# Mutational analysis of a minibinder against a Crp/Fnr family regulator

The target is a Crp/Fnr family transcriptional regulator from Halomonadaceae.

Target sequence: MNTPICPPDSSSTDLLFKPKQLRELVHGVPWLGELDDDEVTSLLEDSELRALKTREWLFRQDAPAHWLYIVINGAVRLARSAGDGRLATIRCVERGGTLGELSMVSSAGVYLYSAEALRRTHVLAIPAQRCREIMDRQPVCRAEFMSRLALELTERLEDLALLTQADAMSRLVSYILRQLPAGRSKSPRVVRLSIPKRWLAAQLAMTPETLSRLLAKLRDGGVISIDRQRLVVLDEQKLRDAMLADD

Starting minibinder sequence: MSPEMREILRLMREVRREVREMRDVANRSSGPARRRRLEQLDVMEVMQDIMEGLTFILSDPGLDPRVRRRYQRLLLSLHRYFNRIVREIRASL

All structures and outcomes below are computed predictions, and none has been checked by experiment.

## 1. R23W/I50M/L58K

With the starting design as parent, R23W/I50M/L58K is strongly disfavored by the calculation. In the parent, I50 on helix 2 lies against target L149, E152 and L153, while binder R23 and L58 only graze the surface. The mutant yields no reliable complex, and the three effects cannot be separated.

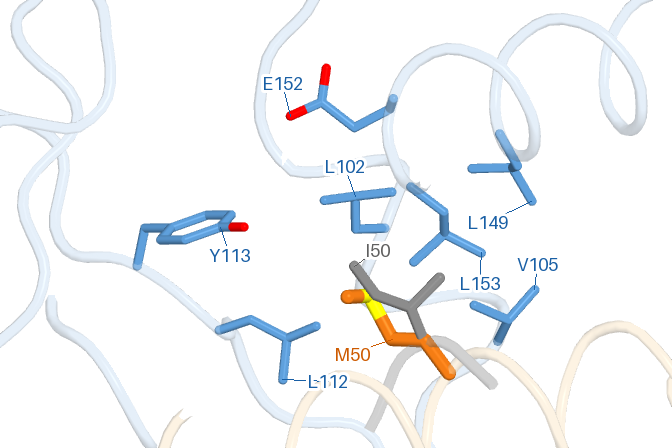
I50M near target L149, E152 and L153, with the old side chain in gray, the new one in orange and target residues in blue. These views use one predicted model apiece and draw its polar contacts as dashes; the text goes by what most predictions agree on, which may be fewer bonds.

## 2. R36Y/L54K/L78A

R36Y/L54K/L78A brings a large predicted loss, with no dependable binding mode. The parent's R36 hydrogen-bonds to the backbone of target L163. Binder L54 covers target M146 and L149, and binder L78 meets target L153. Adding a charge and removing bulk on this nonpolar surface could both be costly, although neither is tested alone.

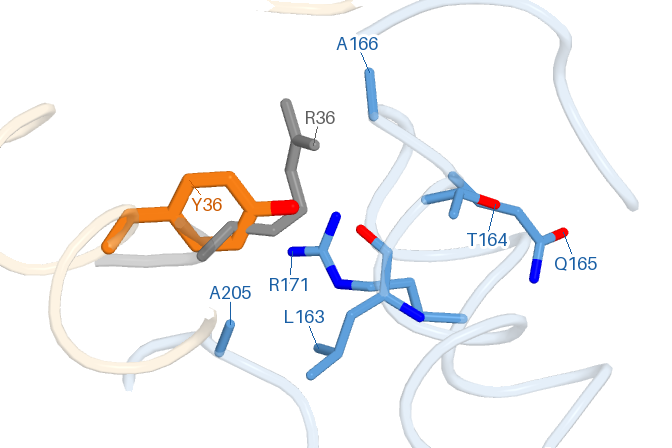
R36Y, overlaid on the parent's pose, near target L163, R171 and A205.

## 3. V43S

V43S is disfavored. The helix 2 valine rests on target R156, D159 and L160, whereas serine only brushes L160. Binder R36 also loses its packing against target L163, A166 and R171. Despite new contacts elsewhere, a small polar side chain appears to fill this site less well.

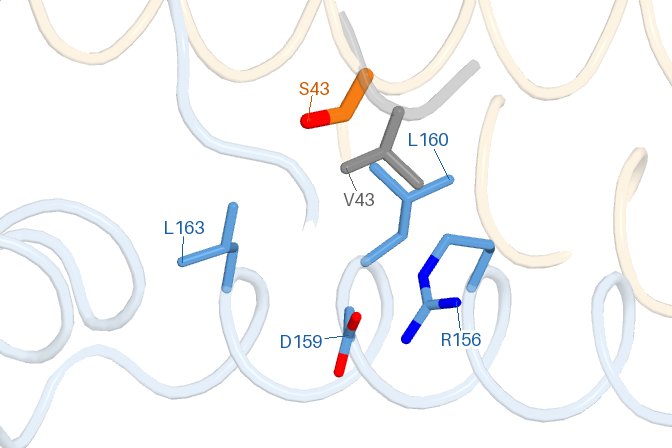
V43S beside target R156, D159, L160 and L163.

## 4. Y71F

The calculation strongly disfavors Y71F. On helix 3, Y71 lies against target M146 and S147 and hydrogen-bonds to S147. Phenylalanine holds no consistent contact, and the binder adopts a different pose. Since only the hydroxyl is removed, its hydrogen bond probably helps to position the binder.

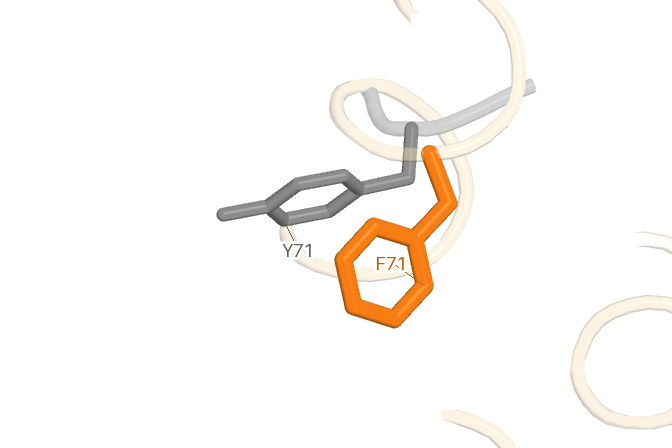
Y71F, with the parent overlaid on the mutant's pose and no target residue near enough to draw.

## 5. L75E

L75E produces a large predicted loss. This helix 3 leucine only skims target L153; the glutamate finds no stable partner, and the binder sits differently. So light a contact explains little, but a charge beside the nonpolar interface may be hard to accommodate.

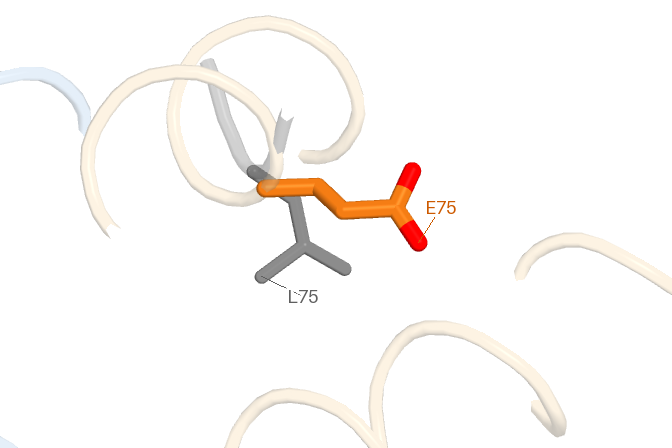
L75E, with the parent overlaid on the mutant's pose and no target residue within drawing range.

## 6. D42F

D42F is heavily disfavored. The helix 2 aspartate sits against target A82 and A88, and with phenylalanine the binder cannot be placed reliably. The ring may be too bulky for this site, or the negative charge may be needed.

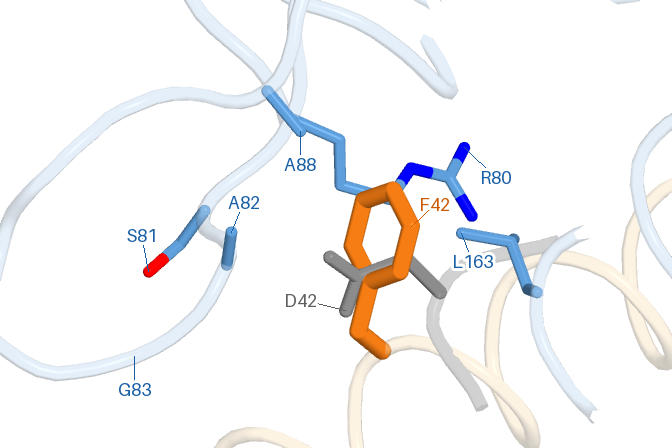
D42F near target R80, A82 and A88.

## 7. R36Y/L38W/I50A

A large predicted loss follows from R36Y/L38W/I50A, all on helix 2. Tyrosine replaces the arginine bonded to the target L163 backbone, tryptophan enlarges a residue at the edge of target D84 and R86, and alanine shortens the side chain that reaches target L149, E152 and L153. No credible complex emerges to show which matters most.

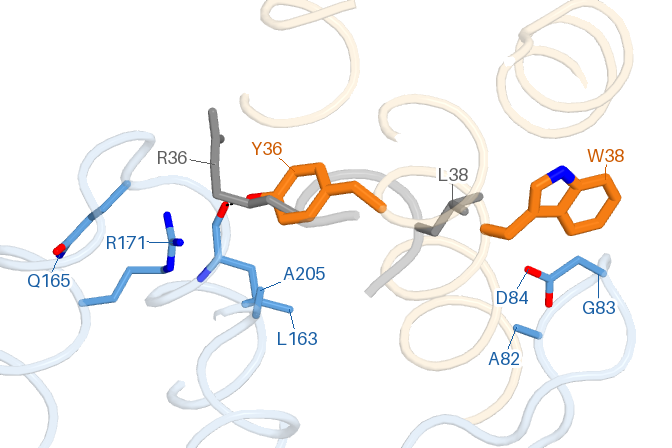
R36Y and L38W with target D84, L163, R171 and A205.

## 8. R36L

R36L is strongly favored by the calculation and becomes the new parent. Arginine at this helix 2 position hydrogen-bonds to the target L163 backbone but lies close to the positive charge of target R171. Leucine gives up the bond while still packing against target L163, R171 and A205.

Relief of charge repulsion is a likely reason for the gain. Elsewhere, binder R35 now reaches target M206, and binder E45 forms a salt bridge with target R80.

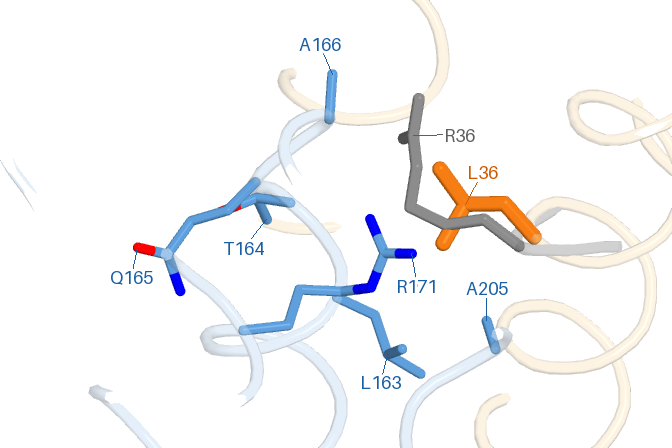
R36L among target L163, A166, R171 and A205.

## 9. V46D/I89T

Against the R36L parent, V46D/I89T gives a large predicted loss and no well-defined complex. Binder V46 normally contacts target R80, Y113 and R156, and binder I89 contacts target L160 and T164. Both mutations make a nonpolar contact more polar, and the nearby target arginines apparently do not compensate.

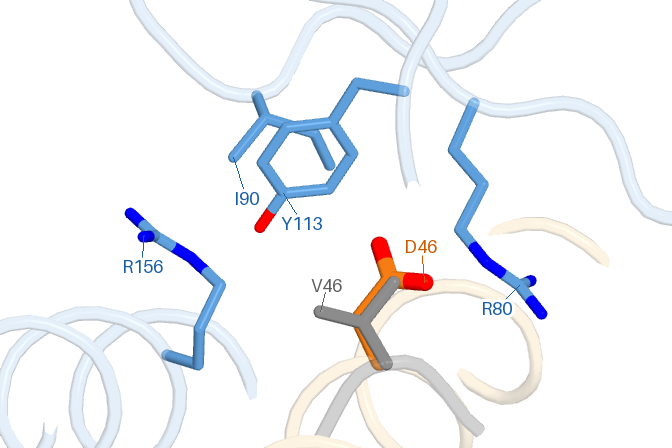
V46D, overlaid on the parent's pose, near target R80, I90, Y113 and R156.

## 10. E45D/M51R

E45D/M51R, on helix 2, is strongly disfavored. The shorter D45 loses the salt bridge to target R80. Binder R51 still contacts target L153, as methionine does, but brings a charge to a nonpolar partner. Binder R35 and L36 also lose contact with target A205, and a new salt bridge from binder E39 to target R86 does not offset these changes.

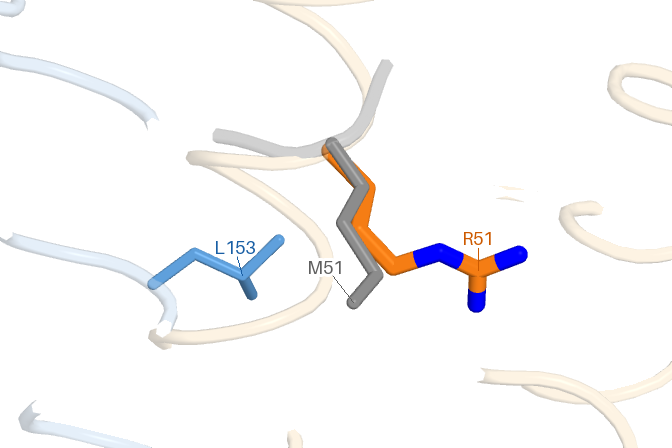
M51R beside target L153.

## 11. E45L/I50L

For E45L/I50L, the result is a large predicted loss, and the binding mode is uncertain. L45 cannot form the salt bridge with target R80, while L50 alters the branching presented to target L149, E152 and L153. Removal of that bridge is shared with mutant 10, which suggests that it matters, though neither mutant isolates it.

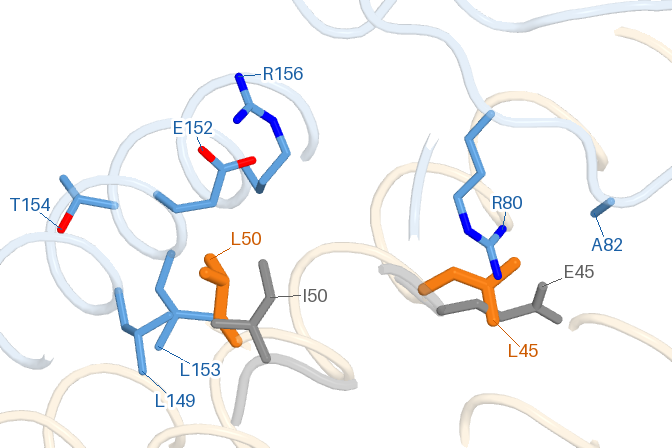
E45L and I50L, overlaid on the parent's pose, with target R80, L149, E152 and L153.

## 12. R23V

The calculation strongly disfavors R23V and finds no trustworthy placement for the binder. R23 lies on helix 1 and makes only marginal contact with target A82, so the interface contacts do not explain this result.

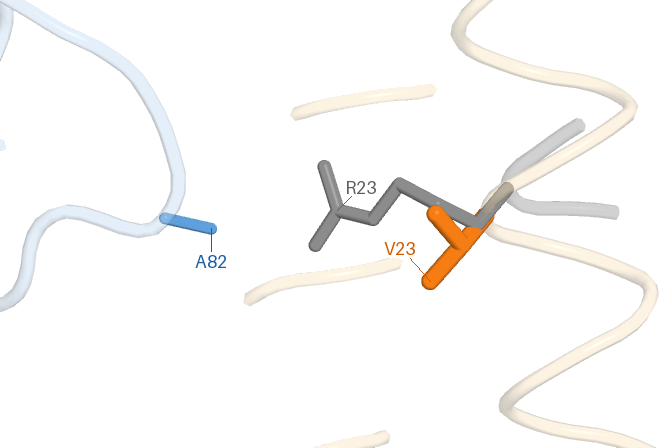
R23V, overlaid on the parent's pose, near target A82.

## 13. E39R/V46R

E39R/V46R gives a predicted gain, and both helix 2 mutations are carried forward. R39 keeps the glutamate's contacts with target L163, Q203 and A205 and adds a hydrogen bond to the Q203 backbone, for which arginine is a suitable donor.

R46 trades the valine's contact with target R80 for target I90, hydrogen-bonds to target Y113 and forms a salt bridge with target E152. It also approaches the like charge of target R91. The gain cannot be assigned to either mutation alone.

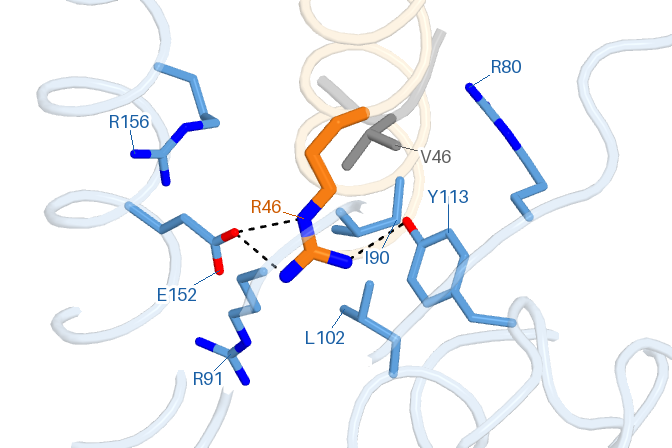
V46R among target I90, R91, Y113, E152 and R156.

## 14. L75G

L75G is essentially neutral in the calculation, and the parent is kept. The faint contact with target L153 disappears, while binder Q40 gains packing on target L160 and L163. Set beside L75E, this suggests that the earlier loss comes from introducing glutamate more than from removing leucine, although the parents differ.

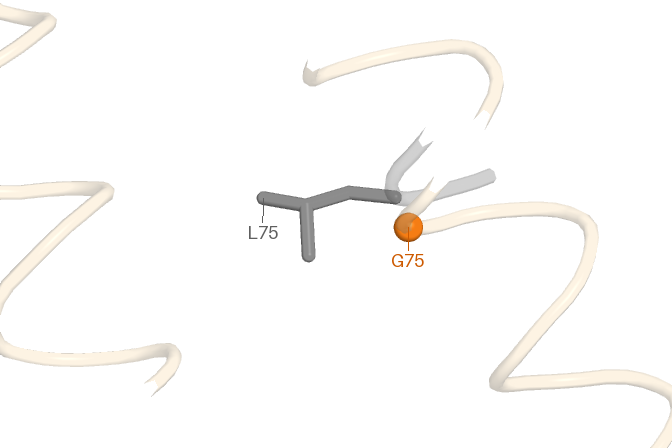
L75G, with the parent overlaid on the mutant's pose and no target residue close enough to show.

## 15. N27S/I85Q

N27S/I85Q leaves the prediction about unchanged and is not adopted. On helix 1, either side chain at position 27 only grazes the region around target D84. On helix 3, Q85 loses the isoleucine's contact with target L160, which seems dispensable in this setting.

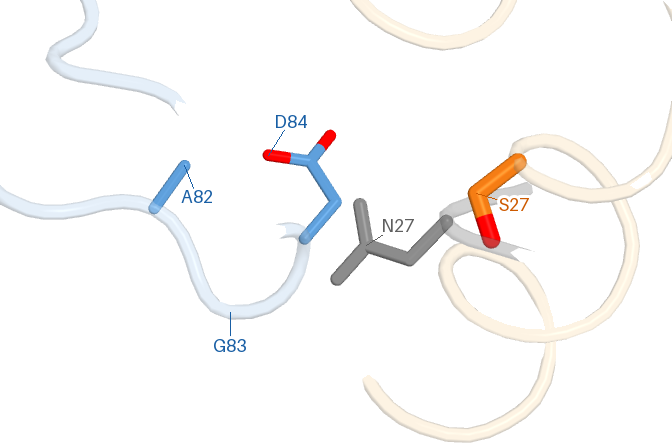
N27S near target A82, G83 and D84.

## 16. R46V/M47I/E88R

R46V/M47I/E88R is favored and becomes the parent. Restoring V46 sacrifices the bonds to target Y113 and E152, but removes the charge near target R91 and retains packing on target I90 and R156. I47 keeps the methionine's contacts with target L153, R156 and L157 and extends them to L160. On helix 3, R88 reaches target T164, where glutamate has no consistent partner.

Fuller coverage of the target's leucines and reduced repulsion are both plausible contributors, but the three mutations are not tested separately.

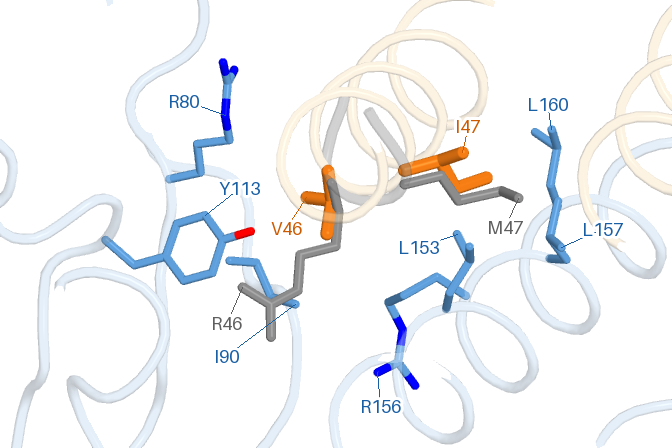
R46V and M47I with target I90, L153, R156, L157 and L160.

## 17. D42E/Y71F

D42E/Y71F results in a large predicted loss. In this parent, D42 forms a salt bridge with target R86 and contacts target A88; the longer glutamate loses both and merely brushes target A82. F71 stays against target M146 but loses the hydrogen bonds to target S147 and the A143 backbone. Mutant 4 suggests that Y71F could suffice for the loss, leaving the cost of D42E unresolved.

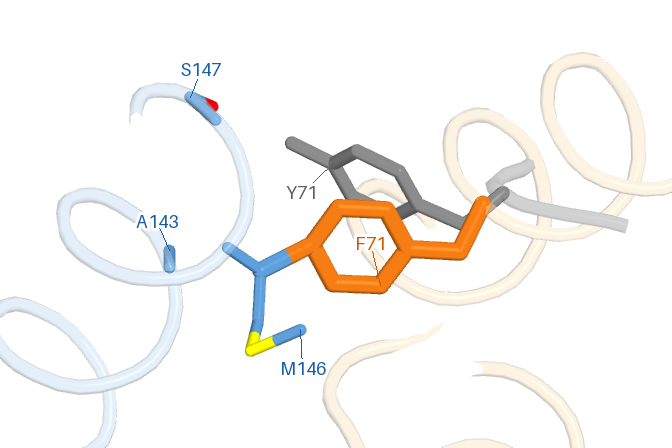
Y71F beside target A143, M146 and S147.

## 18. L38H/I47Y/I85Y

L38H/I47Y/I85Y is strongly disfavored, and no reliable complex is obtained. Binder L38 normally rests on target R86, while binder I47 and I85 both meet target L157 and L160. Two tyrosines may overcrowd this shared patch, though the histidine could also contribute.

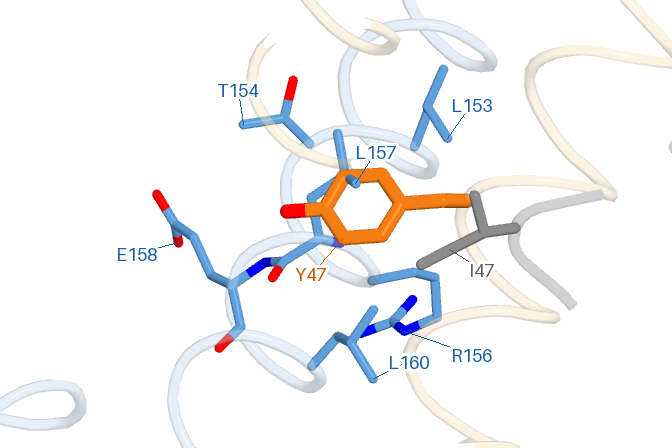
I47Y, overlaid on the parent's pose, near target L153, R156, L157 and L160.

## Final design and preferences of the target

The best design is mutant 16, which carries R36L/E39R/M47I/E88R relative to the start. It shows a large predicted gain over the starting design, and its interface is modelled with confidence.

Final sequence: MSPEMREILRLMREVRREVREMRDVANRSSGPARRLRLRQLDVMEVIQDIMEGLTFILSDPGLDPRVRRRYQRLLLSLHRYFNRIVRRIRASL

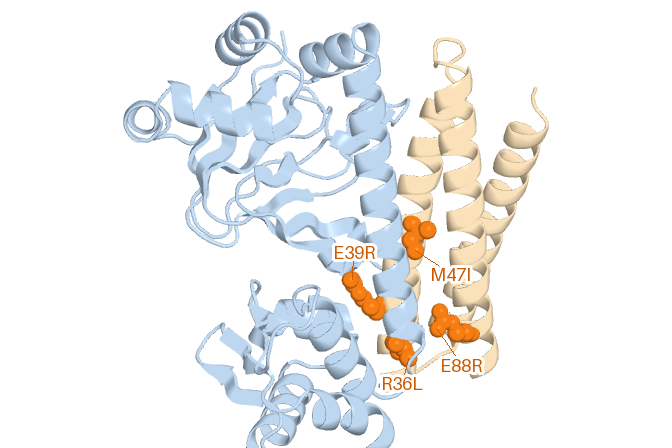
The final complex, with the target in pale blue, the binder in pale orange and side chains that differ from the start as orange spheres.

The predictions favor a nonpolar face on binder helices 2 and 3 that covers target M146, L149, L153, L157 and L160. Binder V43, I47, I50, M51, L54, L78, I85 and I89 supply much of it. Near target R171, leucine is preferred to arginine at binder position 36, the only gain traced to a single mutation.

Around this face, the favored designs keep specific polar partners: the binder Y71 hydroxyl for target S147, binder D42 for target R86, and binder E45 and D49 for target R80. Binder R39, which bonds to the target backbone, is supported only in combination, as are binder I47 and R88.

In the binder, the calculation argues against serine at 43, phenylalanine at 42 or 71, glutamate at 75 and valine at 23. With less certainty, because those mutations come in groups, it also disfavors replacing I50 or adding charges or bulky rings to the nonpolar face.